# Reading an antibody interface with the SANTA domain of Mis18-binding protein 1

The starting design is an antibody Fv, modelled against the strands, adjoining loops and a stretch of helix in the SANTA domain of human Mis18-binding protein 1.

Target sequence: VQLQEWMIKSINNNTAICVEGKLIDVTNIYWHSNVIIERIEHNKLRTISGNVYILKGMIDQISMKEAGYPNYLIRKFMFGFPENWKE

Starting design: VH: QITLKESGPTLVKPTQTLTLTCTFSGFSLSTRRAHASWIRQPPGKALEWLASIFTKNGKVYNPSLKSRLTVTKDTSKNQVVLTMTNMDPVDTATYYCARIQFLTFFYWGQGTLVTVSS VL: DIQMTQSPSSLSTSVGDRVTITCRASQDINVFLAWYQQKPGKAPKLLIYDATTLQSGVASRFSGSGSGTDFTFTISSLQPEDVATYFCQQTYGPPLTFGQGTKLEIK

The predicted pose of the binder on its target:
Amino acid sequence: VQLQEWMIKSINNNTAICVEGKLIDVTNIYWHSNVIIERIEHNKLRTISGNVYILKGMIDQISMKEAGYPNYLIRKFMFGFPENWKE
Amino acid sequence: QITLKESGPTLVKPTQTLTLTCTFSGFSLSTRRAHASWIRQPPGKALEWLASIFTKNGKVYNPSLKSRLTVTKDTSKNQVVLTMTNMDPVDTATYYCARIQFLTFFYWGQGTLVTVSS
Amino acid sequence: DIQMTQSPSSLSTSVGDRVTITCRASQDINVFLAWYQQKPGKAPKLLIYDATTLQSGVASRFSGSGSGTDFTFTISSLQPEDVATYFCQQTYGPPLTFGQGTKLEIK
Repeated sequence: VQLQEWMIKSINNNTAICVEGKLIDVTNIYWHSNVIIERIEHNKLRTISGNVYILKGMIDQISMKEAGYPNYLIRKFMFGFPENWKE
Repeated sequence: QITLKESGPTLVKPTQTLTLTCTFSGFSLSTRRAHASWIRQPPGKALEWLASIFTKNGKVYNPSLKSRLTVTKDTSKNQVVLTMTNMDPVDTATYYCARIQFLTFFYWGQGTLVTVSS
Repeated sequence: DIQMTQSPSSLSTSVGDRVTITCRASQDINVFLAWYQQKPGKAPKLLIYDATTLQSGVASRFSGSGSGTDFTFTISSLQPEDVATYFCQQTYGPPLTFGQGTKLEIK
């Protein structure tokens, strides 16, 4: 699954993360992932259900700020998942 | 303060087409993640999701009703519109619009009761 | 399609009592579940999302727990203003589906 205009959501007091973004197809549907369990690459993630997500472009900073996420977190995920993303 | 308000007819005859409008206040439908949905609730029964429309006009419909539903958005009027064809008495319900984020309905309109009767 | 089964269908209890409502999904939905409160003649109000996260402005006596297929909603000490119908909703994927509701009354 490939997403653009993506953002993250922190779950269970920052113990889990999922992503939402626009599917890269003609439907223009926004889709969210199951819980992320593995960082394959900064822009390539695996969920607990086994699906692979590829993130295209930078994080949606405006939506992250509107959701109340602090700037340091937005910068950490600017181009994808950092190696220490679980922290 | 974000508010949503449904408007349209409260009485519709069988076979007619229902058109409902949801007007947003305190929030612009032209923002990056301005997603909206329609949900209905027959008297005394469970809520039933009807359709969602996403910021870039992507649309998802309840498969059981897909042939009867059309959802559109007019960002200049800050409105989302639902059209439902071939109304039947079993479609009598309160119809809600809602702002949806991560498939969760964070803000709801007050609802409008639509009665389908001869 | 993911079916949501809610129990009990109704509950009558006393002010100050602990209230527990359960919701079961027909498949694993991880934590993607929301709880809503609906007072008579009013629209639903989001109380809890992602199974356990309280929406802003919601009283701390409300809580949620569970993951996978079994979820629990709790009111730690029932207040008179909590008389309402409570619904769960899976937020895992379309078609979006709701539980049948639990009508809560005070004795």

Every structure and binding outcome here is a computer prediction, with nothing measured. Numbering is sequential along each chain, without an antibody numbering scheme. Binder residues are marked heavy or light, and all others belong to the target.

In CDR-H1, heavy Arg32 and Arg33 form salt bridges with target Asp60, and heavy Arg33 also pairs with target Glu20. In CDR-H2, heavy Phe54 rests on target Ile29 and Tyr30, while heavy Lys56 pairs with target Glu5. Heavy Phe102 and Leu103 of CDR-H3 join light Phe32 of CDR-L1 around target His32, and light Asp50 pairs with target Lys9.

Each mutant is made from, and compared with, the best design so far, called the incumbent.

## 1. Heavy H35F

Problem: What happens when heavy H35F replaces a polar ring in CDR-H1 with a nonpolar one?

Solution: The predicted effect is probably negative, so the starting design stays. Either ring lies against target Tyr30, and the differences appear elsewhere. Heavy Lys56 loses target Glu5 and Asn28, which pass to heavy Arg32 and Thr55 respectively. That rearrangement may be a poor trade.

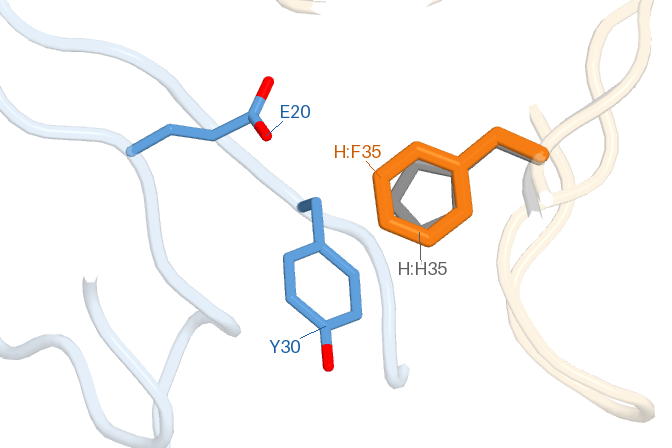
Heavy H35F is shown near target Glu20 and Tyr30, with the old side chain gray, the new one orange and target residues blue. Dashes in these pictures mark polar contacts in a single prediction; only those that persist from model to model count as bonds in the text.

## 2. Heavy R32K

Problem: Heavy R32K keeps a positive charge in CDR-H1. Are the two side chains interchangeable?

Solution: Lysine is predicted to weaken binding greatly and is not kept. Arginine pairs with target Asp60 and touches Ile62. Lysine still touches Asp60, but leaves Ile62 and pairs with Glu5 instead. Meanwhile, heavy Lys56 and Arg99 lose their salt bridges to target Glu5 and Glu66, and heavy Phe102 leaves target Cys18. Where the charge lands appears to matter.

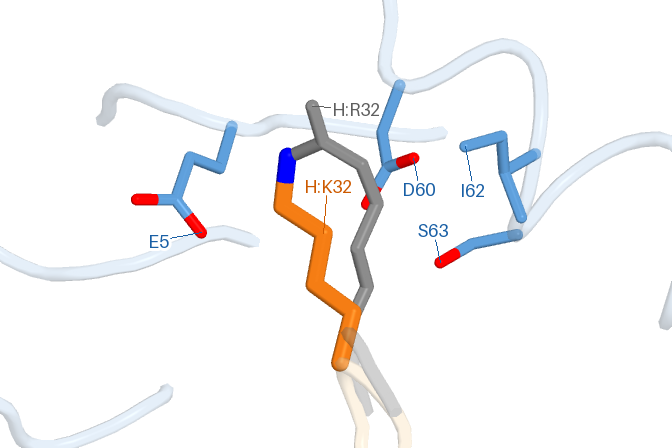
Heavy R32K is shown with target Glu5, Asp60, Ile62 and Ser63.

## 3. Light N30S

Problem: What does light N30S, which shortens a polar side chain in CDR-L1, do?

Solution: The computed effect is about neutral, and the incumbent stands. Asparagine only grazes target Asn34, Val35 and Ile48, whereas serine hydrogen-bonds to Asn34. Such a bond may gain little because its partners could otherwise bond to water.

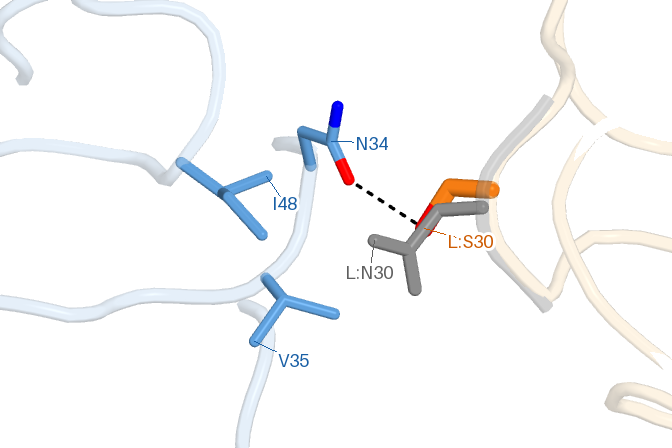
Light N30S appears beside target Asn34, Val35 and Ile48.

## 4. Heavy R32P

Problem: How does CDR-H1 respond to the rigid, uncharged ring of heavy R32P?

Solution: The substitution is expected to hurt, so arginine stays. Proline touches target Ile62 but gives up Asp60, salt bridge included. Farther away, light Phe32 loses target Ile11, and light Thr52 loses its hydrogen bond to target Asn12. Leaving Asp60 is a plausible cost, though the contacts do not settle why lysine fares worse than proline.

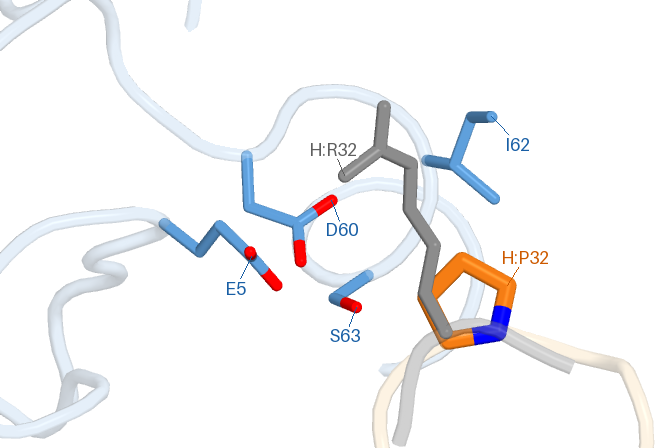
Heavy R32P is drawn with target Glu5, Asp60, Ile62 and Ser63.

## 5. Heavy L103F

Problem: Heavy L103F puts a larger, aromatic side chain in CDR-H3. What follows?

Solution: The predicted effect is slightly positive, and this mutant becomes the incumbent. Leucine touches target His32, while phenylalanine keeps that contact and also reaches Trp31. A broad, flat ring probably covers these aromatic neighbors more fully.

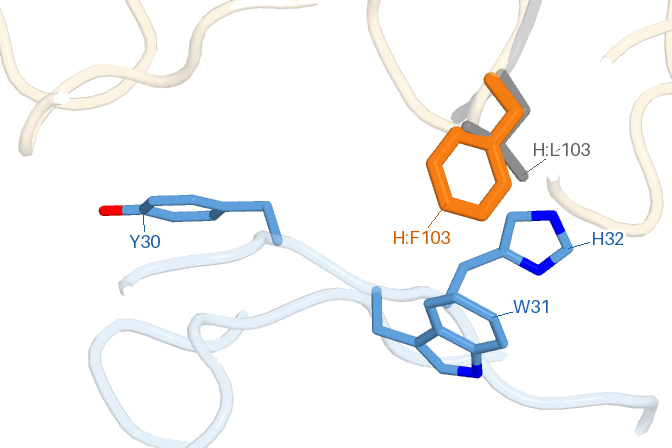
Heavy L103F is shown beside target Tyr30, Trp31 and His32.

## 6. Heavy R33H

Problem: What should we expect from heavy R33H, which places a shorter, mostly neutral side chain in CDR-H1?

Solution: It is computed to be unfavorable and is dropped. Histidine preserves the hydrogen bond to the backbone of target Glu5 and the packing against Met7, Tyr30 and Ser63, and it hydrogen-bonds to Glu20. However, arginine's salt bridges to Glu20 and Asp60 disappear, as does its hydrogen bond to Ser63. This acidic patch seems to prefer a long, charged partner.

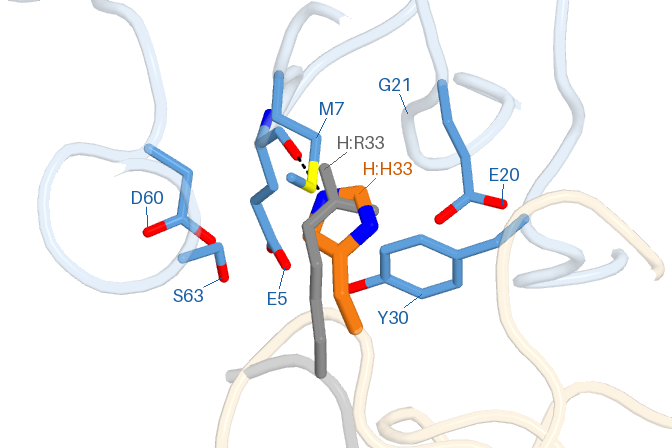
Heavy R33H appears among target residues including Glu5, Glu20, Asp60 and Ser63.

## 7. Heavy R99N

Problem: Heavy R99N removes a positive charge from CDR-H3. Does it matter?

Solution: Predicted binding is essentially unchanged, and the incumbent is retained. Although heavy Arg99 pairs with target Glu66 in the starting design, it has no lasting target contact in the incumbent, and neither does asparagine. That probably explains the tolerance.

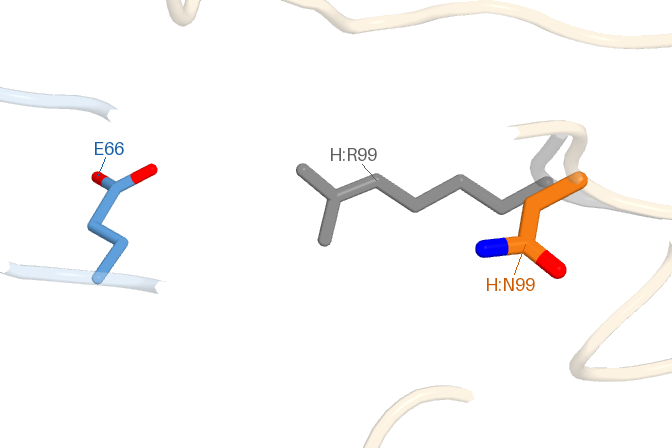
Heavy R99N is shown with target Glu66.

## 8. Light F32T

Problem: What comes of light F32T, which trades a ring in CDR-L1 for a small polar side chain?

Solution: The predicted effect is strongly negative, so phenylalanine remains. Its ring spans target Ile11, Cys18, His32, Asn34 and Val35. Threonine is presumably too small to cover this partly hydrophobic surface, but the mutant cannot be placed reliably on the target, so its contacts are unknown.

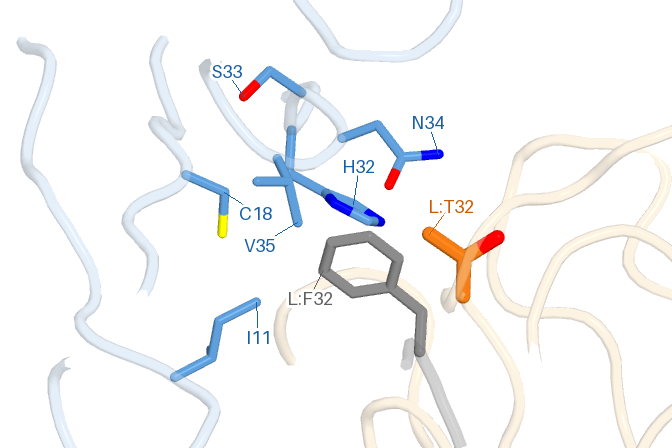
Light F32T is drawn with target Ile11, Cys18, His32, Ser33, Asn34 and Val35.

## 9. Heavy R32P in a new background

Problem: How does heavy R32P fare now that the incumbent carries heavy Phe103?

Solution: It is expected to hurt, though with less certainty this time, and is again set aside. In this incumbent, arginine touches target Asp60 without a salt bridge, and proline exchanges that contact for Ile62. The two proline results suggest that touching Ile62 does not make up for leaving Asp60.

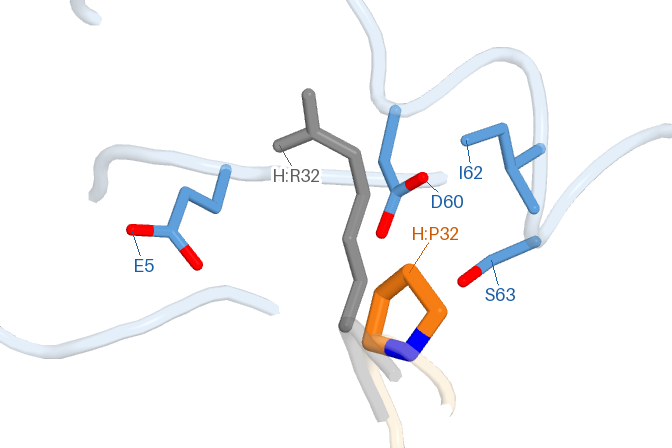
Heavy R32P appears with target Glu5, Asp60, Ile62 and Ser63.

## 10. Heavy F54S

Problem: Heavy F54S makes a CDR-H2 side chain smaller and more polar. Which way does the prediction move?

Solution: The substitution is predicted to weaken binding sharply and is rejected. Phenylalanine lies against target Ile29 and Tyr30, a nonpolar surface that serine would probably leave uncovered. That inference rests on the old contacts, since the mutant yields no trustworthy bound arrangement.

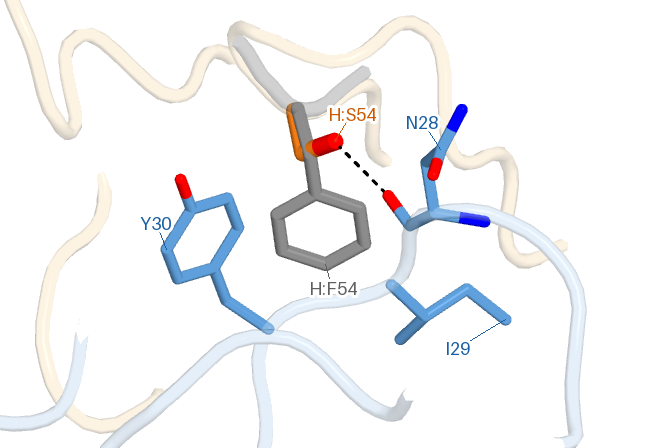
Heavy F54S is shown beside target Asn28, Ile29 and Tyr30.

## 11. Heavy R33Y

Problem: What if heavy R33Y offers the target a large ring tipped with a hydroxyl group?

Solution: This is computed to be highly unfavorable, and arginine is kept. Tyrosine cannot reproduce the salt bridges to target Glu20 and Asp60. Histidine also lacks them yet suffers less, so tyrosine's bulk may add a penalty, but the modelled complex is too uncertain to confirm this.

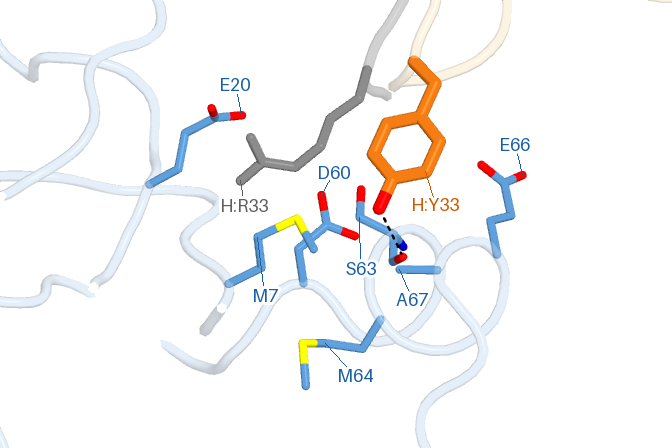
Heavy R33Y appears among target residues including Met7, Glu20, Asp60 and Ser63.

## 12. Light G93S

Problem: Light G93S adds a small side chain to CDR-L3. What is the effect?

Solution: It is expected to help slightly and joins the incumbent. Glycine has no persistent contact with the target, whereas serine rests against target Trp31. The added packing may account for the modest gain, even though heavy Arg33 loses its hydrogen bond to target Ser63.

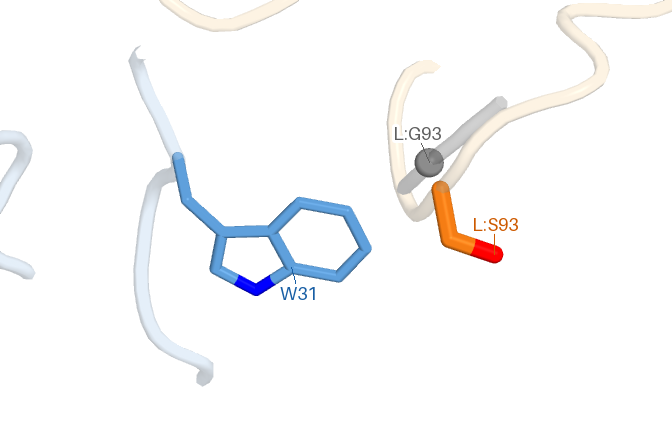
Light G93S is drawn next to target Trp31.

## 13. Heavy K56W

Problem: Heavy K56W exchanges a charge in CDR-H2 for a bulky indole ring. How does the trade come out?

Solution: Tryptophan is predicted to strengthen binding, making this mutant the incumbent. Lysine forms a salt bridge with target Glu5 and touches Lys22 and Asn28. Tryptophan hydrogen-bonds to Glu5 and spreads across Glu5, Gly21, Lys22, Asn28, Ile29 and Tyr30.

Nearby, heavy Phe103 gains target Tyr30. Heavy Arg33 regains its hydrogen bond to target Ser63, but loses its bonds to Glu20 and its contact with Tyr30. Broad packing with a polar link to Glu5 apparently outweighs the lost salt bridges.

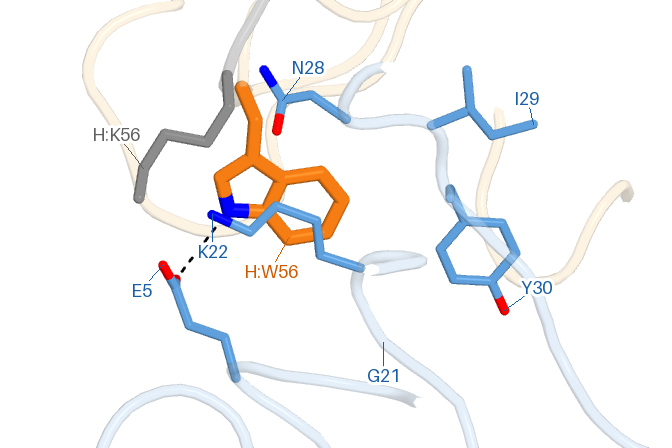
Heavy K56W is shown with target Glu5, Gly21, Lys22, Asn28, Ile29 and Tyr30.

## 14. Heavy F102Y

Problem: What does heavy F102Y do by adding a hydroxyl group to a CDR-H3 ring?

Solution: The predicted effect is negative, and the incumbent holds. Phenylalanine touches target Lys9, Cys18, Glu20 and His32, of which tyrosine retains only Lys9 and Glu20. Light Tyr92 gains a hydrogen bond to target Asn34, but heavy His35 and Trp56 lose target Tyr30 and Gly21 respectively. Accommodating the hydroxyl may shift the ring out of its seat.

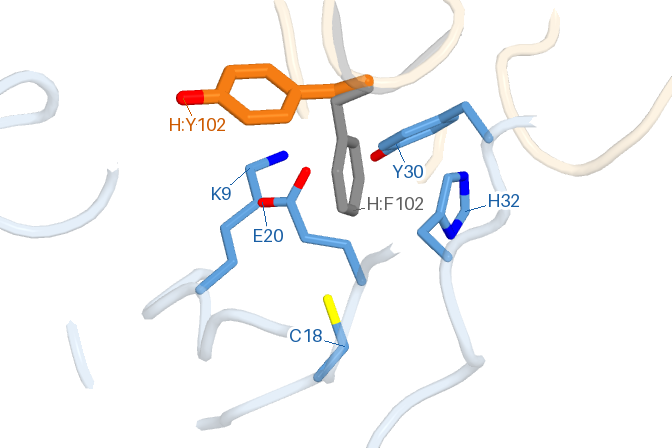
Heavy F102Y appears with target Lys9, Cys18, Glu20, Tyr30 and His32.

## 15. Heavy F102K

Problem: How does the same position take the flexible, positive side chain of heavy F102K?

Solution: It is expected to hurt greatly, so phenylalanine stays. Lysine touches target Lys9 and Tyr30, abandons Cys18, Glu20 and His32, and brings its charge close to that of Lys9. Repulsion on top of lost packing could explain why it fares worse than tyrosine.

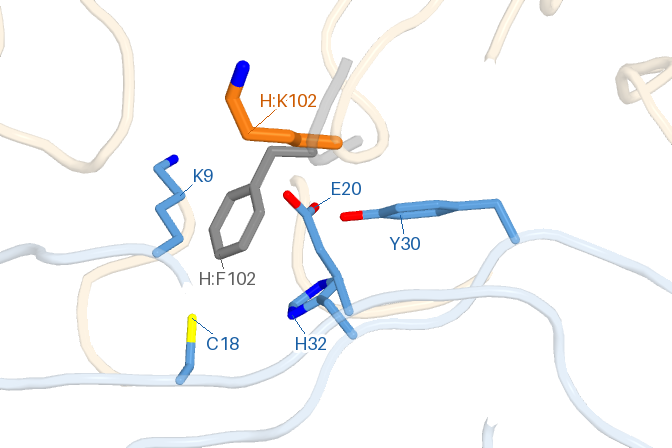
Heavy F102K is drawn with target Lys9, Cys18, Glu20, Tyr30 and His32.

## The resulting design and what the target favors

The best design carries heavy L103F, light G93S and heavy K56W. Together they are computed to be strongly favorable relative to the start, and the interface is modelled with confidence.

Final design: VH: QITLKESGPTLVKPTQTLTLTCTFSGFSLSTRRAHASWIRQPPGKALEWLASIFTWNGKVYNPSLKSRLTVTKDTSKNQVVLTMTNMDPVDTATYYCARIQFFTFFYWGQGTLVTVSS VL: DIQMTQSPSSLSTSVGDRVTITCRASQDINVFLAWYQQKPGKAPKLLIYDATTLQSGVASRFSGSGSGTDFTFTISSLQPEDVATYFCQQTYSPPLTFGQGTKLEIK

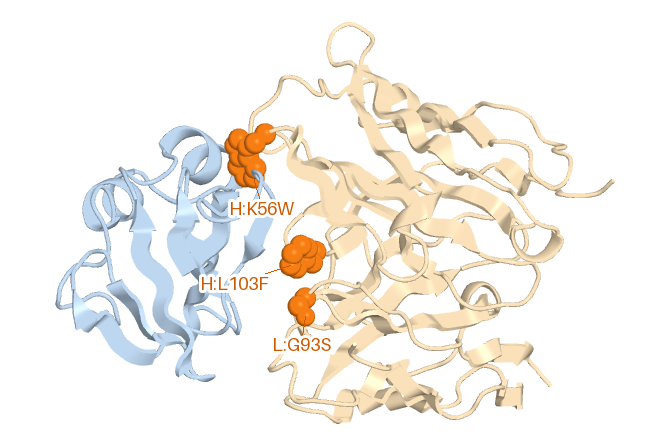
The whole final complex is shown with the target pale blue, the binder pale orange and side chains that differ from the start as orange spheres.

The predictions favor aromatic coverage of the target's strands and adjoining loops: heavy Phe54 on target Ile29 and Tyr30, and heavy Phe102 and light Phe32 around target Cys18 and His32. Heavy Trp56 extends that coverage while hydrogen-bonding to target Glu5. Smaller gains come from heavy Phe103 and light Ser93, which both reach target Trp31.

Near target Asp60, the predictions prefer arginine at heavy positions 32 and 33 over every alternative tried, while heavy 99 and light 30 each tolerate the substitution tested. They argue against small polar replacements for heavy Phe54 or light Phe32, against lysine as a stand-in for heavy Arg32, and against a hydroxyl or, especially, a positive charge at heavy 102 beside target Lys9.